# Mutations in a minibinder against 3-hydroxyacyl-[acyl-carrier-protein] dehydratase

The target is 3-hydroxyacyl-[acyl-carrier-protein] dehydratase from a Gemmatimonadota bacterium.

Target sequence: MLLVDRITEYEAGRRIVGIKNVTINEPFFQGHYPGHPVMPGVLVIEAMAQVGGLLLMDQIENCEDKVVYFMSLDNVKWRRPITPGDTIVFELELTKYRRQVCKMRGCAYVEGKLAAEADLMARIVDR

Starting binder sequence: DDLFERLVRELEELGYELIEEFIYFDEEENEYRYIKTYRNPDGSTEITLVEKPDGKVTIEIFLPFYFSR

Here is the predicted structure of the unmutated complex.
């Protein structure tokens, strides 16, 4: 399930920026919560990982045989609720890449304010 | 206010299916860890929640699908 609407900035091997527009009709608002729609924090983190995965997959040959495995997302913080009408700007920066293990720093902003953040570690593995 | 239980509740409310649950001892960190692994309804993503003794949570994500440019 792809949660990213568009990539707006891309620097190969270094940095990626993607966006998600959050709308009231998204299925994850059903039941979460009546009168107080809030995007589930786990989905914010999954979207962040998807943006980071795009940076990694773009750098490999034969990517049709590969998938991204995030071995850890650590120091995860949700600083602000994300609600309908928000546009999330995901910014991920590659901080280390060696021996097929990649480390990234991820941030999610709404209206220029930090809403979520994490340290990510990932590996490209065979399908 | 338990982060692990909140994340479990979010995944279950989203219709993710619990596919694995166990406790293991991590010899490198010298601690027990509690594991729950969930698969989303379309089968494309697996998310593992790892709870540590201090209440901190590590999230693992397996994204076995194509990314388009």
């Amino acid at each position: 399930m792809l949660l990213v609407d568009r990539i707006t900035e891309y620097e190969a091997g270094r940095r990626i920026v993607g966006i998600k527009n959050v709308t009231i009709n998204e299925p994850f608002f059903q039941g979460h919560y009546p009168g107080h729609p809030v995007m589930p924090g786990v989905l914010v983190i999954e979207a962040m990982a998807q943006v980071g995965g795009l940076l990694l997959m773009d750098q490999i040959e034969n990517c049709e045989d590969k998938v991204v495995y995030f071995m850890s997302l650590d120091n995860v913080k949700w600083r602000r609720p994300i609600t309908p009408g928000d546009t999330i700007v995901f910014e991920l920066e590659l901080t280390k890449y060696r021996r097929q293990v990649c480390k990234m720093r991820g941030c999610a902003y709404v209206e220029g304010k930090l809403a979520a953040e994490a340290d990510l570690m990932a590996r490209i593995v065979d399908r | 206010d338990d982060l692990f239980e909140r994340l479990v509740r979010e995944l279950e409310e989203l219709g993710y299916e619990l596919i694995e649950e166990f406790i293991y001892f991590d010899e490198e960190e010298n601690e027990y860890r509690y594991i729950k692994t969930y698969r989303n309804p379309d089968g494309s993503t697996e998310i593992t929640l790892v709870e540590k003794p201090d209440g901190k949570v590590t999230i693992e994500i397996f994204l076995p699908f194509y990314f388009s440019r």

All structures and binding outcomes described here are computational predictions, and none has been measured.

## Leu11→Tyr and Tyr66→Phe

Given Leu11→Tyr and Tyr66→Phe, the mutant is expected to bind about as well as the starting binder, which remains the working design. In the binder's first helix, tyrosine takes over leucine's contact with target Val42. Loop residue 66, without its hydroxyl, leaves target Glu64 for the helical surface of Gln50, Gly53, Leu54 and Met57. A lost backbone hydrogen bond between binder Ile61 and target Phe70 may offset this burial.

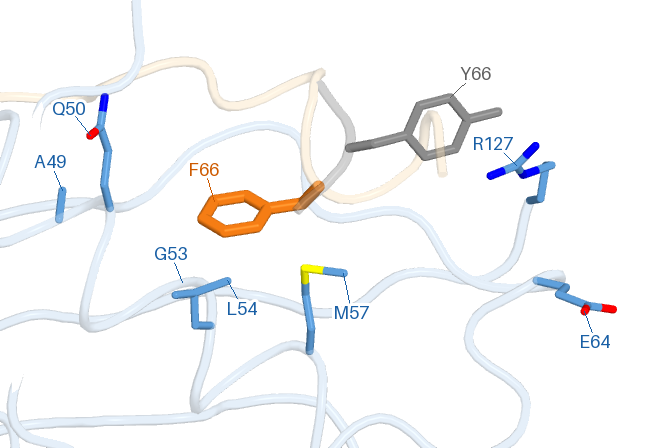
Tyr66→Phe near target Gln50, Gly53, Leu54, Met57 and Glu64, with the old side chain gray, the new one orange and target residues blue. These views use one predicted model apiece and draw its polar contacts as dashes; some don't hold up in repeat predictions, and the text doesn't count them.

## Asn40→Ser and Pro64→Asp

The predicted effect of Asn40→Ser and Pro64→Asp on binding is roughly null, and neither is kept. Both loop positions are peripheral here. Serine loses asparagine's faint contact with target Met1, while aspartate, like proline, only grazes target Val67, and also brushes Val68.

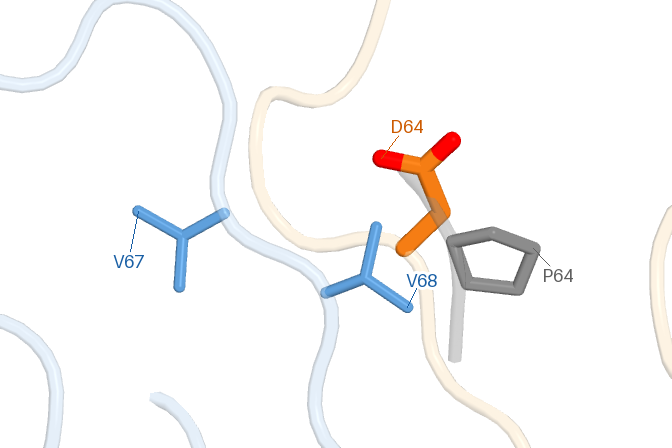
Pro64→Asp beside target Val67 and Val68.

## Glu13→Asp and Tyr66→Phe

In the Glu13→Asp, Tyr66→Phe mutant, the binder's modelled hold on the target is essentially unchanged, so the working design stands. The shorter helix residue no longer skims target His32 and Tyr33. Phe66 gives up target Glu64 and this time finds no lasting partner, suggesting that its placement is uncertain.

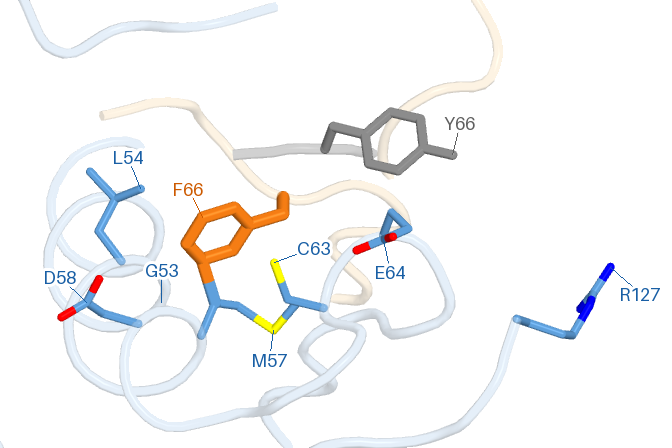
Tyr66→Phe with target Leu54, Met57, Cys63 and Glu64.

## Ile61→Met and Pro64→Asp

With Ile61→Met and Pro64→Asp, the mutant is expected to surpass the working design in binding, and it replaces it. Residue 61 lies on the binder's fourth strand, which pairs with a target strand. Isoleucine touches target Leu73 and bonds to the backbone of Phe70; the more flexible methionine lies against Glu46 and Met71 and bonds to the latter's backbone, so the modelled pairing moves by one residue.

Binder Asp64 now forms a salt bridge with target Lys66. Because aspartate brought no gain alongside Ser40, the benefit plausibly depends on methionine, alone or in combination.

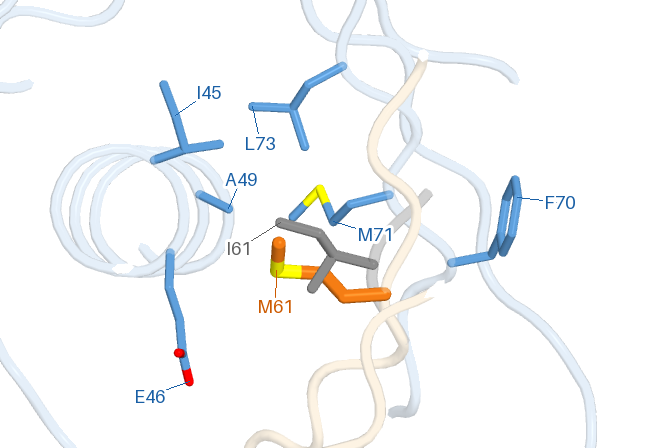
Ile61→Met among target Glu46, Phe70, Met71 and Leu73.

## Phe65→Ala and Tyr66→Asp

The computed effect of Phe65→Ala and Tyr66→Asp is unfavorable, and both are discarded. In the binder's terminal loop, Phe65 covers target Gln50, Gly53, Leu54, Met57 and Tyr69. Alanine retains only the Tyr69 contact and a backbone bond to Val67. Asp66 scarcely reaches target Lys66, against which tyrosine rested, despite the complementary charge. Uncovering a largely nonpolar patch is the likely cost.

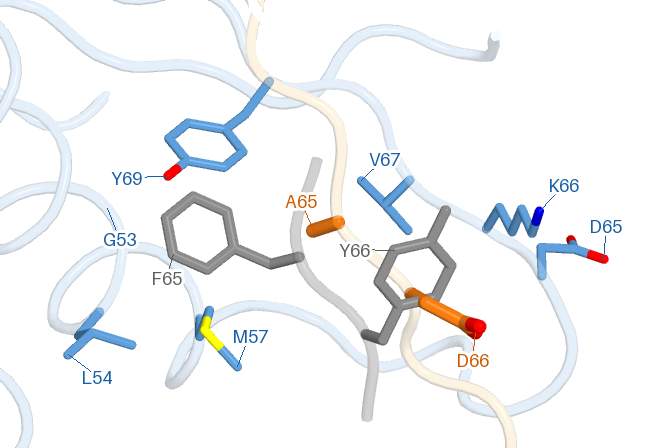
Phe65→Ala and Tyr66→Asp near target Leu54, Met57, Lys66 and Tyr69.

## Leu63→Val and Arg69→Ala

In the Leu63→Val, Arg69→Ala mutant, the predicted hold is weaker, and the working design is retained. From the fourth strand, Leu63 reaches target Ala49, Gln50 and Met71. Valine preserves the backbone bond to target Tyr69 and touches that residue, but seems too short to fill leucine's space. The binder's terminal Arg69 only brushed target Asn62 and Cys63, although its removal may contribute.

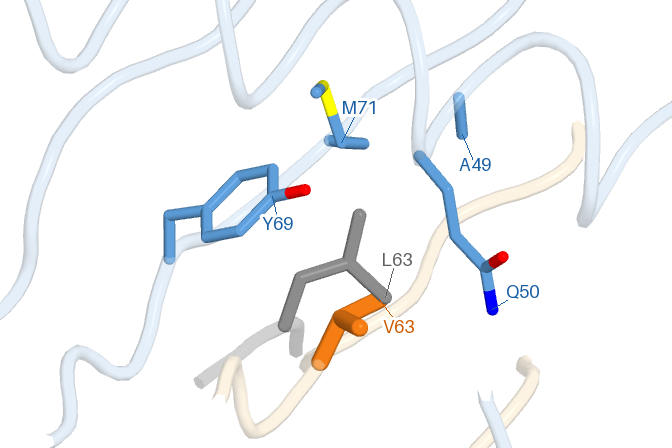
Leu63→Val with target Ala49, Gln50, Tyr69 and Met71.

## Glu60→Tyr and Phe67→Asp

Given Glu60→Tyr and Phe67→Asp, the mutant is expected to fall short of the working design and is set aside. Strand residue 60 contacts target Phe70 and Ser72 with either side chain. Loop residue 67 keeps target Met57 and its backbone bond to Asp65, but trades side-chain contact with Asp65 and Val67 for Cys63. A carboxylate probably suits this partly nonpolar, partly acidic site less well than a ring.

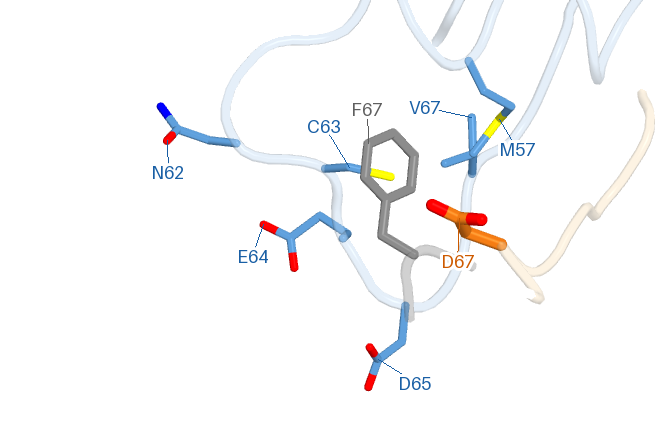
Phe67→Asp near target Met57, Cys63, Asp65 and Val67.

## Glu10→Trp and Leu63→Lys

Glu10→Trp with Leu63→Lys has an unfavorable predicted effect and is not carried forward. Binder Glu10 accepts hydrogen bonds from the backbone of target Gly41 and Val42, at the start of a helix, where exposed amides favor an acidic partner. Tryptophan touches target Pro40, Gly41, Val42 and Trp78 but loses those bonds. Lys63 keeps target Gln50 while losing Ala49 and Met71. The binder also moves on the target, further obscuring each mutation's share.

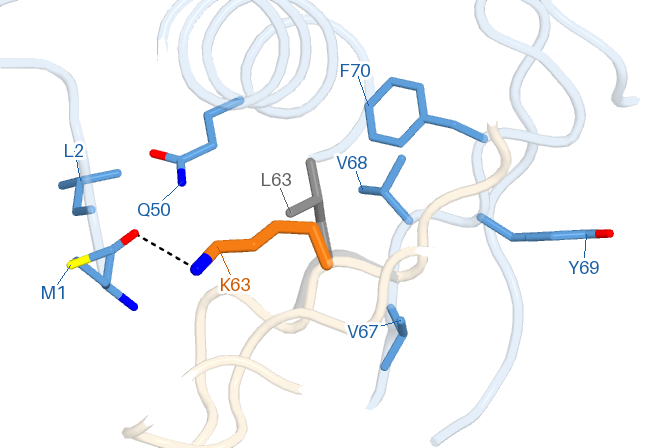
Leu63→Lys with target Gln50, Val68, Tyr69 and Phe70.

## Glu13→Asp and Phe67→Tyr

In the Glu13→Asp, Phe67→Tyr mutant, the modelled hold is about the same, and the working design stays. Residue 13 remains at the fringe of target His32 and Tyr33. Tyrosine preserves the ring's contacts with target Met57, Asp65 and Val67 and adds a hydrogen bond to the Met57 backbone. That bond may merely repay the hydroxyl's loss of water.

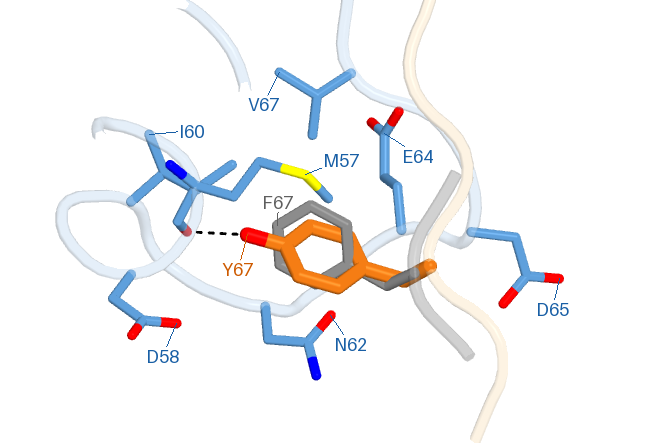
Phe67→Tyr beside target Met57, Asp65 and Val67.

## Glu13→Leu and Leu63→Tyr

With Glu13→Leu and Leu63→Tyr, the mutant is expected to bind less well than the working design and is dropped. Leu13 gains a firmer contact with target His32. Tyr63 hydrogen-bonds to target Gln50 but abandons Ala49 and Met71, and binder Phe65 and Phe67 lose some packing. Smaller, charged and aromatic replacements at 63 have all accompanied predicted losses, suggesting a site shaped for leucine, though none was tested alone.

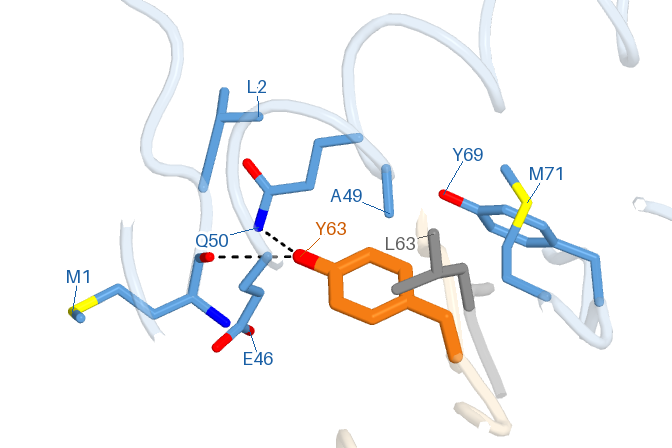
Leu63→Tyr near target Ala49, Gln50, Tyr69 and Met71.

## Arg6→Glu and Leu14→Arg

The computed effect of Arg6→Glu and Leu14→Arg is unfavorable, and neither is adopted. Helix position 6 makes no lasting target contact with either charge. Leu14 sits against target Phe28, Pro40 and Leu43, whereas arginine loses Phe28. Placing a charge in this hydrophobic cluster is the more likely cause.

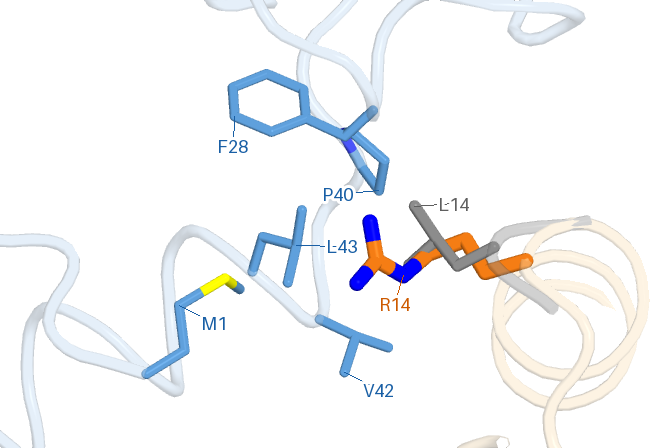
Leu14→Arg with target Phe28, Pro40 and Leu43.

## Glu10→Asn and Leu14→Trp

In the Glu10→Asn, Leu14→Trp mutant, the predicted hold is far weaker, and the working design is unchanged. The shorter, neutral Asn10 loses target Pro40 and the backbone bonds to Gly41 and Val42. Trp14 touches target Phe28 and Pro40 but not Leu43, so hydrophobicity without leucine's shape may be insufficient. Disturbing adjacent anchors on one helix could explain the size of the loss.

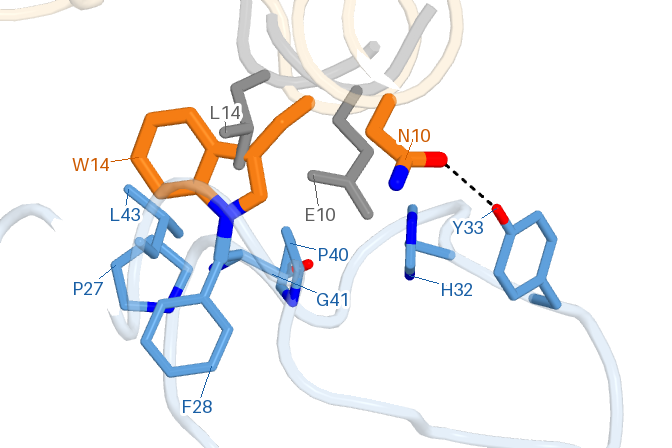
Leu14→Trp and Glu10→Asn near target Phe28, Pro40, Gly41 and Leu43.

## Leu7→Met and Arg69→Gln

Given Leu7→Met and Arg69→Gln, the mutant is expected to trail the working design and is rejected. Methionine preserves the helix's contact with target Trp78, while glutamine loses arginine's faint contacts with target Asn62 and Cys63. These differences do not explain the result. Both mutants lacking binder Arg69 fare worse, however, so its charge may matter.

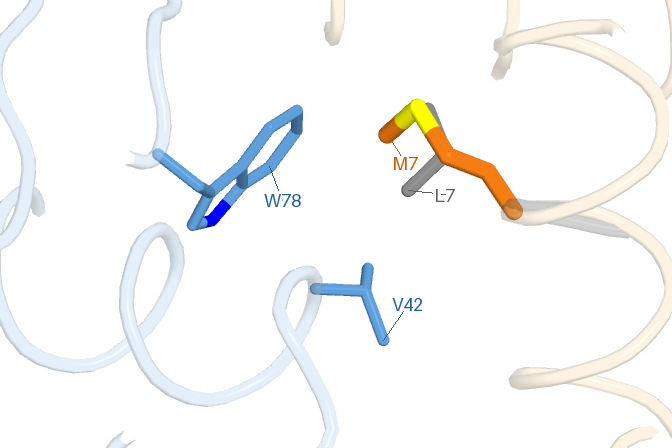
Leu7→Met beside target Val42 and Trp78.

## Arg9→Leu and Phe62→Leu

The predicted effect of Arg9→Leu and Phe62→Leu is close to null, and they are not retained. Helix position 9 stays clear of the target. On the fourth strand, leucine keeps target Phe70 but loses phenylalanine's reach to Val68 and Val125, so a ring appears dispensable here. Binder Leu63 also exchanges target Ala49 and Gln50 for Tyr69, a caution against treating its individual contacts as essential.

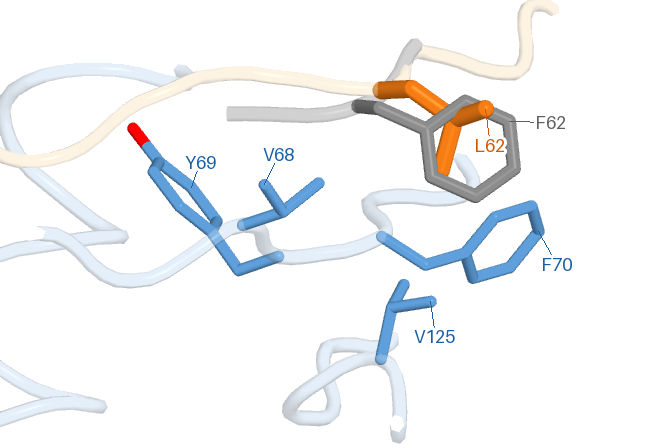
Phe62→Leu with target Val68, Phe70 and Val125.

## Leu7→Gln and Leu11→Glu

In the Leu7→Gln, Leu11→Glu mutant, the modelled hold is weaker, and both leucines stay. Gln7 still meets target Trp78 and Glu11 still meets Val42, but polar groups probably gain little against these nonpolar side chains. Binder Glu10 also loses its bond to the backbone of target Val42.

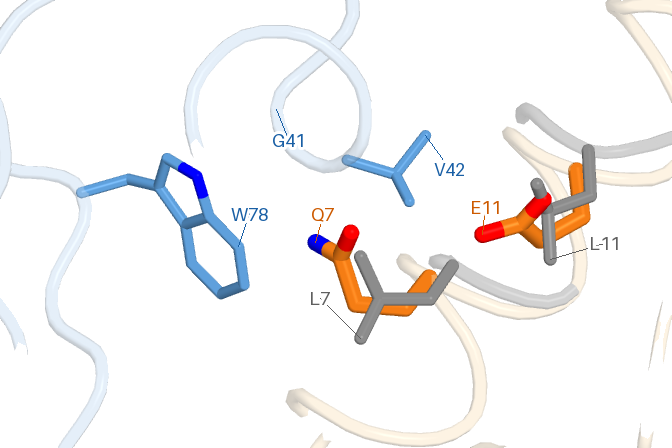
Leu7→Gln and Leu11→Glu near target Gly41, Val42 and Trp78.

## Leu11→Tyr and Tyr66→Phe with Met61 and Asp64

Given Leu11→Tyr and Tyr66→Phe in this background, the mutant is expected to outperform the working design and takes its place. Tyr11 retains target Val42, which binder Leu7 and Glu10 now also pack against, and binder Asp42 gains a hydrogen bond to the backbone of target Met1. Phe66 moves from target Lys66 to Met57, Cys63 and Glu64, where the sulfur-containing side chains should suit a nonpolar ring. The same pair was neutral in the starting binder, so its value apparently depends on the earlier mutations.

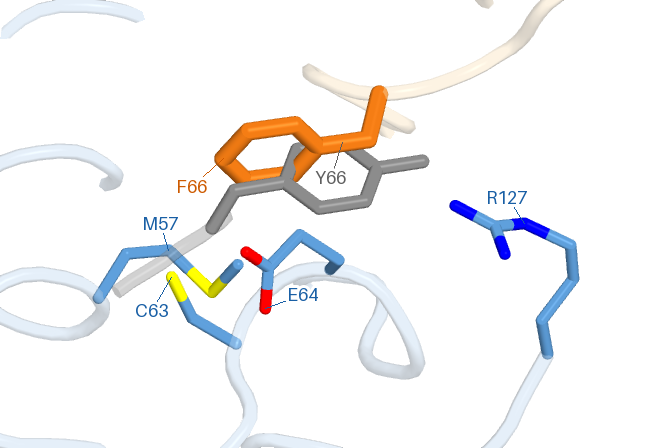
Tyr66→Phe, with the old binder laid onto the new pose, near target Met57, Cys63 and Glu64.

## Ile47→Ala and Lys52→His

The computed effect of Ile47→Ala and Lys52→His is favorable, and both enter the working design. They lie on the binder's third strand, where Ile47 only grazed target Glu46 and neither replacement has a lasting target contact. Elsewhere, binder Lys56 forms a salt bridge with target Asp74 as Thr58 loses its hydrogen bond to that residue, and binder Met61 releases target Ala49 and Leu73. The gain may be indirect; local contacts do not account for it.

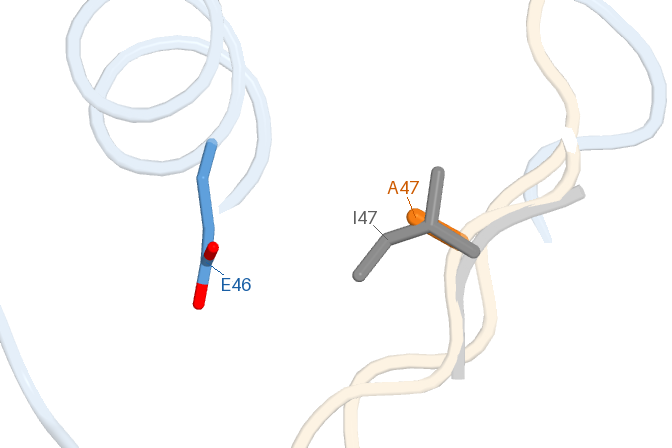
Ile47→Ala beside target Glu46.

## The resulting design

The last mutant is the best overall, carrying Leu11→Tyr, Ile47→Ala, Lys52→His, Ile61→Met, Pro64→Asp and Tyr66→Phe. It is predicted to bind far better than the starting binder, with a confidently modelled interface.

Final binder sequence: DDLFERLVREYEELGYELIEEFIYFDEEENEYRYIKTYRNPDGSTEATLVEHPDGKVTIEMFLDFFFSR

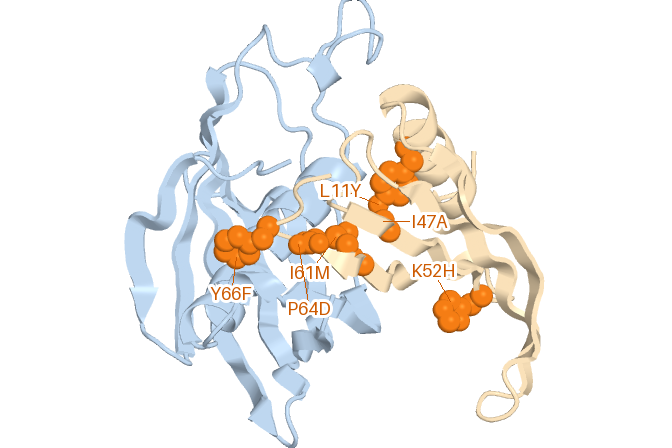
The final complex, with the target pale blue, the binder pale orange and side chains that differ from the start as orange spheres.

## What the target wants from a binder

Along the binder's helix, the predictions favor leucines at 3 and 7 against target Trp78, a largely nonpolar residue such as Tyr11 against Val42, and Leu14 against Phe28, Pro40 and Leu43. Glu10 supplies the acidic partner for the backbone of target Gly41 and Val42.

They also favor backbone pairing of binder Ile59, Met61 and Leu63 with target Leu73, Phe70 and Val68, as in the final model, although the register varies among mutants. Leu63 sits against target Ala49 and Gln50, and rings at 65 and 66 cover the surface around target Leu54, Met57 and Cys63. Polar support comes from binder Tyr16 and Thr45 at target Glu46, Lys56 at Asp74, and Asp64, whose final partner is Arg127.

Since every mutation was tested in a pair, the warnings are inferences. The predictions disfavor polar or charged residues at 7, 11, 14 and 63, a change of size at 14 or 63, replacing Glu10 or Arg69, and stripping aromatic rings from the terminal loop.